# Designing a nanobody against a bacterial mRNA interferase

The target, a bacterial mRNA interferase: MQCRRGEIWLVNLDPTIGAEIRKTRPAVIVSSDAIGKLPIRLIAPITDWKPYFSGNLWHIQIEPNRINGLSKVSAIDTLQIRGIDTKRLVRKLGKVSDELMRKTTQAIALVIDYEEERGR

The starting nanobody, numbered sequentially along its chain: QVQLQESGGGLVQAGGSLRLSCAASGRIRRNYVMGWFRQAPGKEREFVAAISLFLGNTYDADSVKGRFAISRDNAKNTVYLQMNSLKPEDTAVYYCAAGKTLRLDSALSRVDYWGQGTQVTVSS

Backbone model:
């Protein structure tokens, strides 16, 4: 199944353990398209927005629109990024804006404690 | 090593406005949060507001929500606290702080750098 970075897909996340986000849910593809034909992608799951998420740097708010295919105000959860087999992809819902993908990428960098070398 | 320098404190009457500035004298890592805390006489230091330097996200404590706004200068290592509709209970020493966190409301527990503080006094 063909998918690209920045697309939102419905993804089967089960089975899970503990606090892992479960069910079939929207998720954004965050892995590079340079992965090519490998059947693995990195995704960030999307859940309902909660007001207290505004303090969490790993929760990126996304407003529903026709391009992203979401029906309600939601959160991209970059703390729960996962490697998934592309067989878990159910169907495409839409895509996120370039601006929101940049913010999502920055949140992932914070979550994994990435720091770019000075000067570049 | 980083030093934080607050400015903009002073005496102001209730209902007035004041703008605090915090300048960093060295490089602050982009994955840091900067923020403001305050301490009134006889009270514990409390969180006021924070901003992520990398994401630009802000968070305000409930006691100041709608009245204070934290911001930063994109070109400088400087953050600001715009304080509007000031009340006598806002009287405190205001401290700038910087550290790492993934939650903006918990910046105090991960503070690496503190400023020396600036007095804000709100008269009735």
């Amino acid at each position: 199944m063909q998918c690209r970075r920045g697309e939102i897909w419905l993804v089967n996340l089960d089975p899970t353990i503990g606090a892992e986000i479960r069910k079939t849910r929207p998720a954004v593809i965050v892995s590079s398209d340079a992965i090519g034909k490998l059947p693995i992608r990195l995704i960030a799951p999307i859940t309902d927005w909660k007001p207290y998420f505004s303090g969490n740097l790993w929760h990126i708010q996304i407003e529903p629109n026709r391009i992203n295919g979401l029906s309600k105000v939601s959160a991209i959860d970059t703390l729960q990024i996962r490697g998934i087999d592309t067989k878990r992809l159910v169907r495409k819902l839409g895509k996120v804006s370039d601006e929101l993908m940049r913010k999502t990428t920055q949140a992932i960098a914070l979550v994994i404690d990435y720091e770019e070398e000075r000067g570049r | 090593q980083v030093q934080l320098q607050e400015s903009g404190g002073g005496l102001v009457q209730a209902g007035g406005s004041l703008r605090l500035s915090c300048a960093a004298s060295g490089r602050i890592r982009r994955n840091y949060v900067m923020g403001w805390f305050r301490q009134a006489p006889g009270k514990e230091r409390e969180f006021v507001a924070a901003i992520s330097l990398f994401l630009g996200n802000t968070y305000d404590a409930d006691s100041v929500k709608g009245r204070f706004a934290i911001s930063r200068d994109n070109a400088k290592n400087t953050v600001y606290l715009q304080m509007n509709s000031l009340k006598p209970e806002d009287t405190a020493v205001y401290y700038c702080a910087a550290g790492k966190t993934l939650r903006l409301d918990s910046a105090l527990s991960r503070v690496d750098y503190w400023g020396q503080g600036t007095q804000v006094t709100v008269s009735s």

All structures and binding outcomes here were computed, and none was measured.

## Design 1

Replacing R with S at position 30 and R with P at position 103 was expected to reduce affinity greatly. Binder R30 had formed a salt bridge with target E116, while R103, in CDR3, had hydrogen-bonded to target N56 and rested against W58. No reliable binding pose emerged, and either replacement could have been responsible.

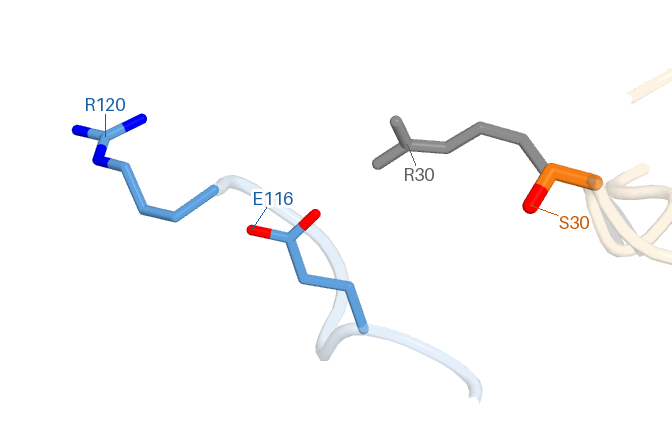
R to S at binder position 30, overlaid on the earlier pose near target E116 and R120, with the old side chain gray, the new orange and target residues blue. Dashes in these pictures mark polar contacts in a single prediction; a bond that most other predictions lack is treated as absent in the text.

## Design 2

R to G at position 29 and Y to W at position 59 left predicted affinity about unchanged. G29 gave up the salt bridge to target E115, and binder R27 lost target R118. The larger ring at 59 reached target S54 as well as G55, perhaps compensating. The starting design remained the incumbent.

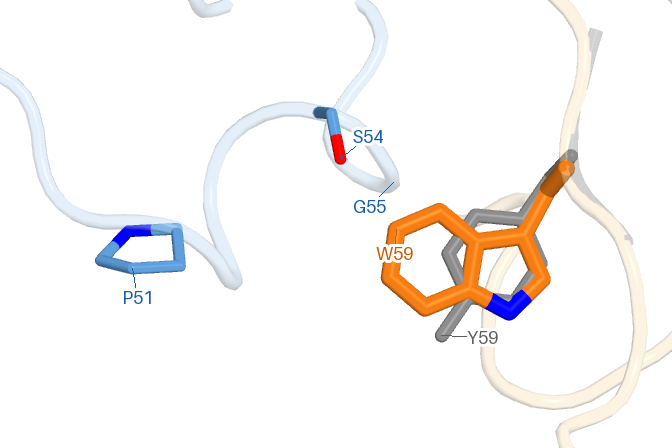
Y to W at binder position 59, with target P51, S54 and G55.

## Design 3

With F to L at position 54 and N to S at position 57, the nanobody was a better predicted binder and became the incumbent. In CDR2, L54 lay against target Q106 and L110, as F54 had, while S57 only grazed target L57. Smaller side chains may have fitted more comfortably, but no added contact explained the gain.

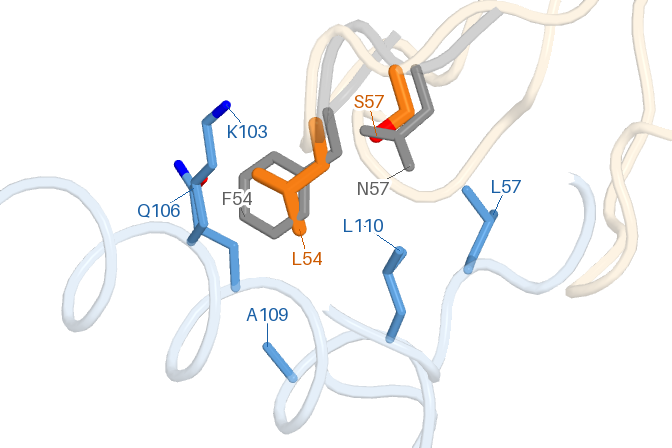
F to L at binder position 54 and N to S at 57, with target L57, K103, Q106, A109 and L110.

## Design 4

N to Y at position 31, with L to I at position 54, gave a far poorer predicted binder. N31 had hydrogen-bonded to target D113, and L54 had leaned on the helix bearing Q106 and L110. The model no longer placed the nanobody confidently, possibly because of tyrosine's bulk or isoleucine's branching near the backbone.

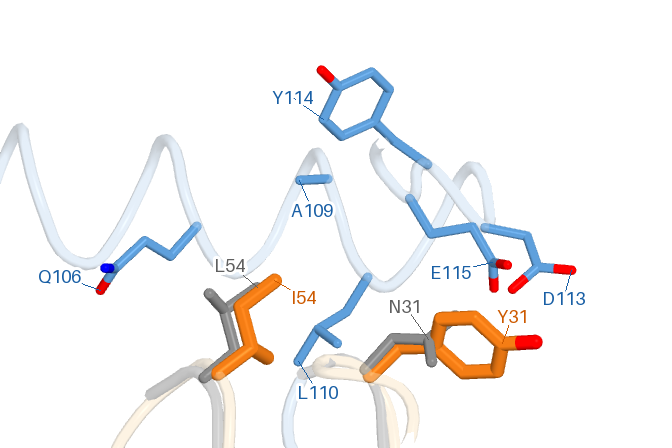
N to Y at binder position 31 and L to I at 54, overlaid on the earlier pose near target Q106, L110 and D113.

## Design 5

K to A at position 100 and D to V at position 105 were expected to reduce affinity. Alanine could not keep the salt bridge to target D113, although binder R29 picked one up. V105 also made less contact with target G55 than D105 had. Either loss in CDR3 may have mattered.

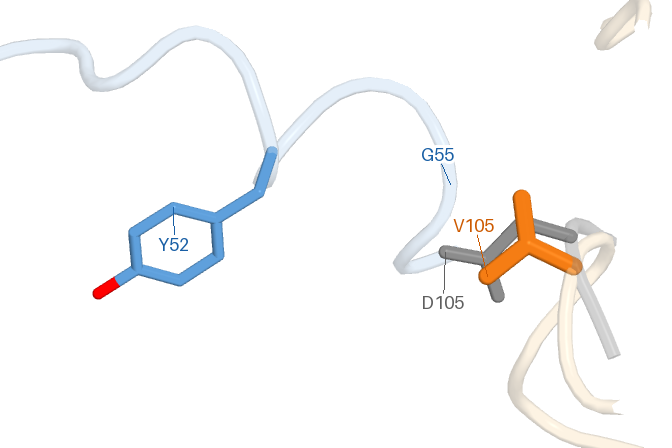
D to V at binder position 105, with target Y52 and G55.

## Design 6

L to E at position 108 and R to D at position 110 were expected to enhance affinity, making this design the incumbent. Neither CDR3 position touched the target consistently, before or after. Binder R103 even stopped packing against target W58, as did D105 against G55. The nanobody became more negatively charged, but the contacts did not account for the improvement.

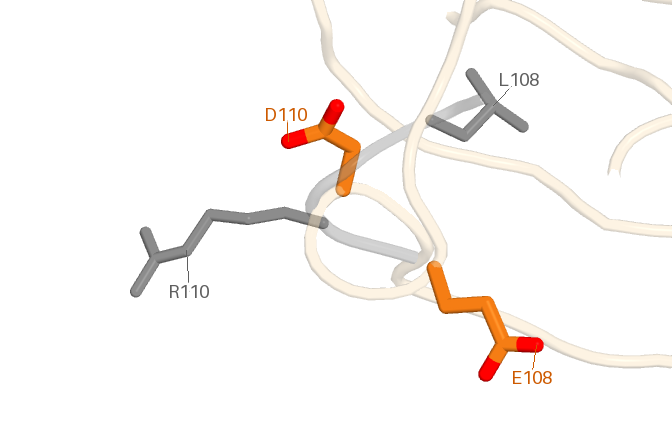
L to E at binder position 108 and R to D at 110, with the old binder overlaid on the new pose and no target residue close enough to draw.

## Design 7

A design carrying R to N at position 103 and L to N at position 104 was expected to be a much weaker binder. R103 had hydrogen-bonded to target N56. L104 had made a backbone hydrogen bond with target G55 and covered L57, a nonpolar surface that asparagine would suit poorly. As with the earlier pair involving position 103, no dependable pose was found.

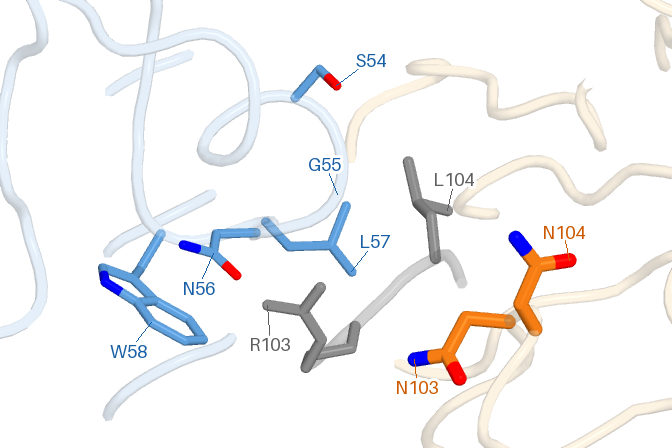
R to N at binder position 103 and L to N at 104, overlaid on the earlier pose near target S54 through W58.

## Design 8

S to Y at position 52 and L to I at position 102 produced a much poorer predicted binder. The small S52 had sat against target L57. Binder L102 had hydrogen-bonded to L57, backbone to backbone, and nestled against W58 and L110. The pose became uncertain, suggesting that at least one site could not accommodate the new shape.

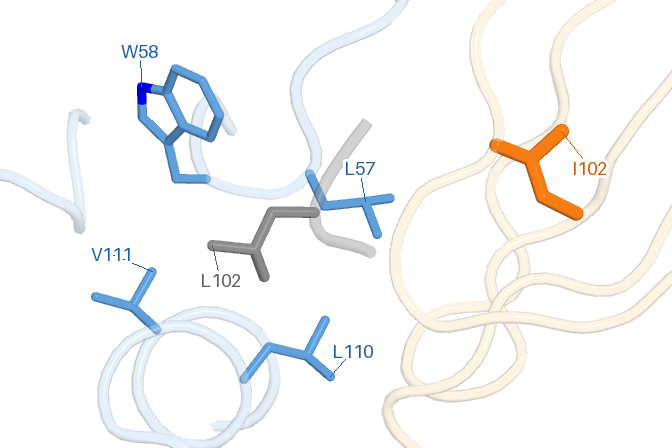
L to I at binder position 102, overlaid on the earlier pose near target L57, W58, L110 and V111.

## Design 9

L to I at position 55 and L to N at position 102 were expected to reduce affinity. I55 added target K103 and A107 to leucine's contacts, and binder L54 gained a hydrogen bond to Q106. N102 kept the backbone bond and the contact with target W58 but lost L110. Weaker hydrophobic packing there may have outweighed the additions.

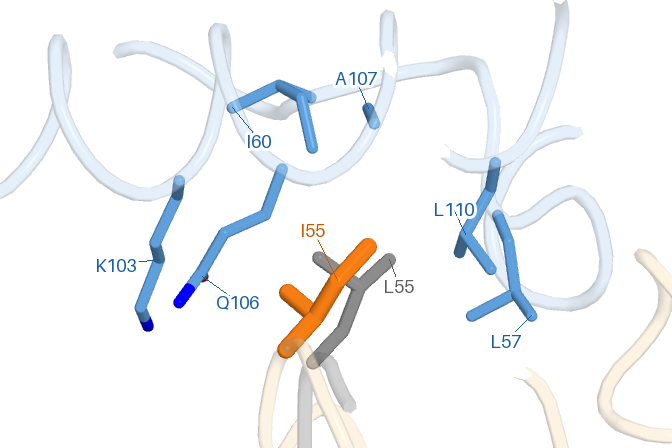
L to I at binder position 55, with target L57, I60, K103, Q106, A107 and L110.

## Design 10

Pairing L to I at position 55 with L to R at position 102 yielded a poorer predicted binder than the incumbent. R102 preserved leucine's contacts, adding a hydrogen bond to the backbone of target L110 and a salt bridge to D113. However, binder K100 lost its own bridge to D113, and I55 traded target L57 for A107. Arginine may merely have displaced an existing charge partner. Because this design and the previous one shared I55, its effect could not be separated out.

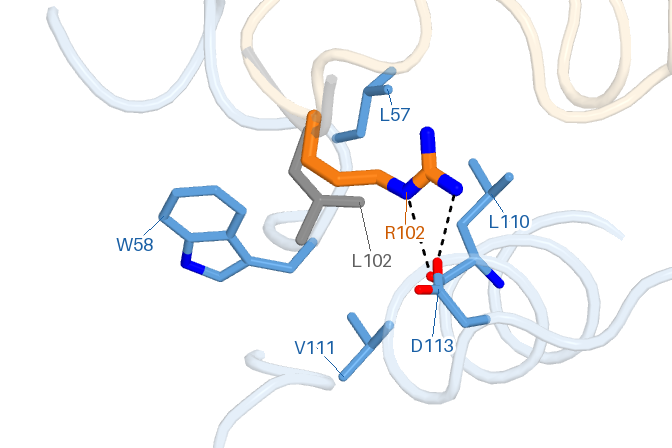
L to R at binder position 102, with target L57, W58, L110, V111 and D113.

## Design 11

L to F at position 54 and L to F at position 102 were expected to reduce affinity sharply. Both leucines had touched target L110, and with two rings in their place no convincing pose remained. The starting design had accommodated F54, so crowding at 102 seemed the likelier cause.

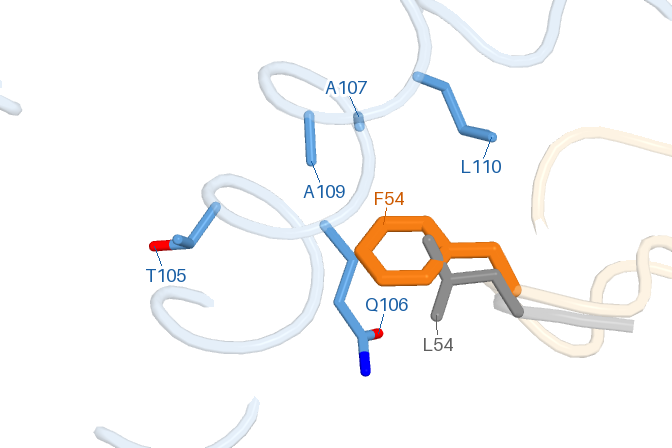
L to F at binder position 54, overlaid on the earlier pose near target T105, Q106, A107, A109 and L110.

## Design 12

After R to H at position 29 and S to Y at position 57, expected affinity was much the same, and the incumbent stayed. H29 still lay against target E115 but exchanged the salt bridge for a hydrogen bond to the backbone of E116. Y57 only brushed target L57, I60, L100 and K103. Both positions appeared tolerant.

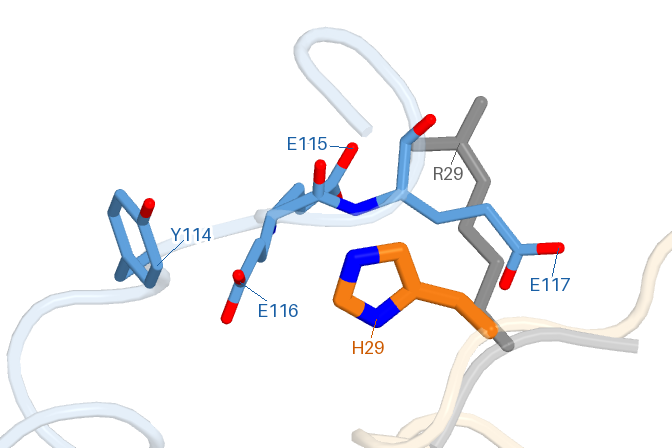
R to H at binder position 29, with target Y114, E115, E116 and E117.

## Design 13

With L to M at position 55 and A to K at position 107, the nanobody was expected to be a stronger binder and took over as the incumbent. M55 retained target L57, Q106 and L110 and added A107, while binder Y59 gained S54. Binder position 107 made no lasting contact in either form. Flexible methionine may have followed the helix surface better, though lysine could have contributed indirectly.

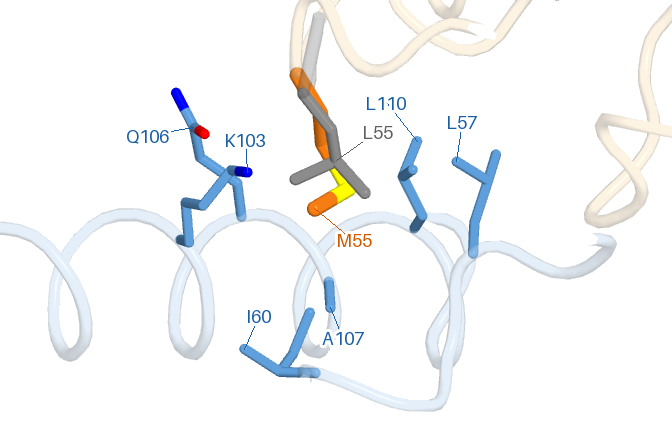
L to M at binder position 55, with target L57, I60, K103, Q106, A107 and L110.

## Design 14

R to S at position 30 and L to W at position 53 made a poorer predicted binder. R30 no longer had a stable partner in the incumbent, and S30 gained a backbone hydrogen bond to target E115. Neither residue at 53 engaged the target, but binder M55 lost target L57, so tryptophan may have disturbed CDR2. The pose survived with S30, hinting that P103 had been the greater problem in design 1.

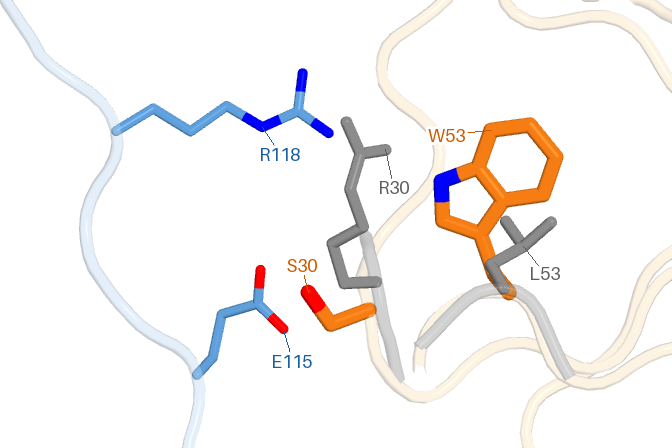
R to S at binder position 30 and L to W at 53, with target E115 and R118.

## Design 15

M to D at position 55 and D to Y at position 105 were expected to reduce affinity severely. M55 had covered the largely nonpolar patch of target L57, Q106, A107 and L110, where burying a charge would be costly. D105 had fitted against target G55 with a backbone hydrogen bond, perhaps leaving little room for a ring. The model found no trustworthy pose.

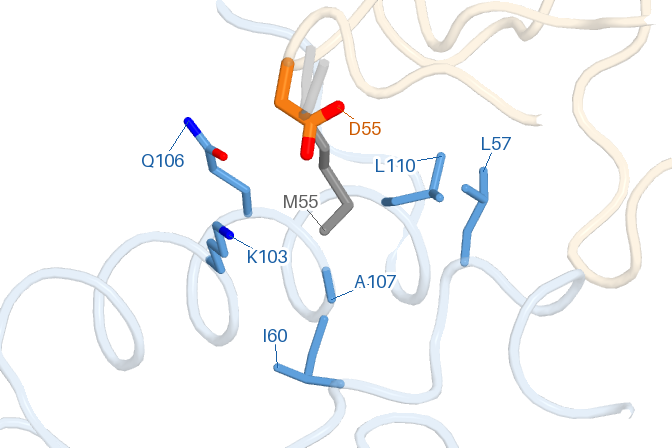
M to D at binder position 55, with target L57, I60, K103, Q106, A107 and L110.

## The final design

Design 13 was the best overall, a far better predicted binder than the start, with a confidently modelled interface. It carried F to L at position 54, L to M at 55, N to S at 57, A to K at 107, L to E at 108 and R to D at 110.

Its sequence: QVQLQESGGGLVQAGGSLRLSCAASGRIRRNYVMGWFRQAPGKEREFVAAISLLMGSTYDADSVKGRFAISRDNAKNTVYLQMNSLKPEDTAVYYCAAGKTLRLDSKESDVDYWGQGTQVTVSS

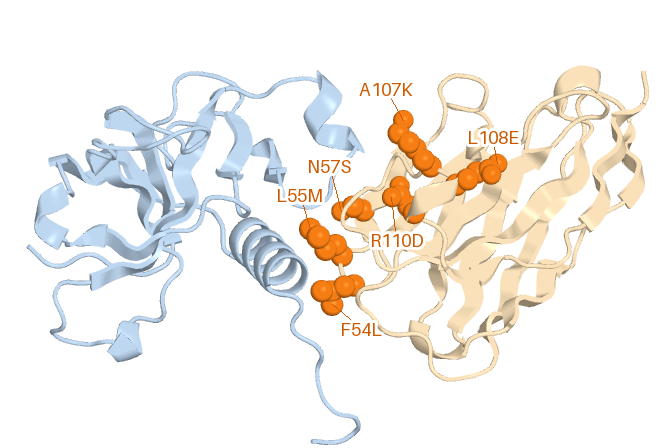
The final complex, with the target pale blue, the binder pale orange and side chains that differ from the start as orange spheres.

## What the target wants from a binder

Since replacements came in pairs, individual preferences remained inferences. The predictions favored a hydrophobic core: binder L54 and M55 against the target helix at Q106 to L110, L102 against W58, L110 and V111, and L104 and a small S52 against L57. Backbone hydrogen bonds from binder positions 102, 104 and 105 secured CDR3 to target L57 and G55.

Around that core, the predictions favored keeping binder N31 and K100 as polar and positive partners for target D113, and retaining R103 and D105. Binder positions 29, 57 and 59 allowed more variety.

The designs to avoid were those with bulky rings at binder positions 31, 52, 53, 102 or 105, isoleucine at 54 or 55, aspartate at 55, or substitutes for leucine at 102 or 104. Extra contacts alone did not ensure better predicted affinity.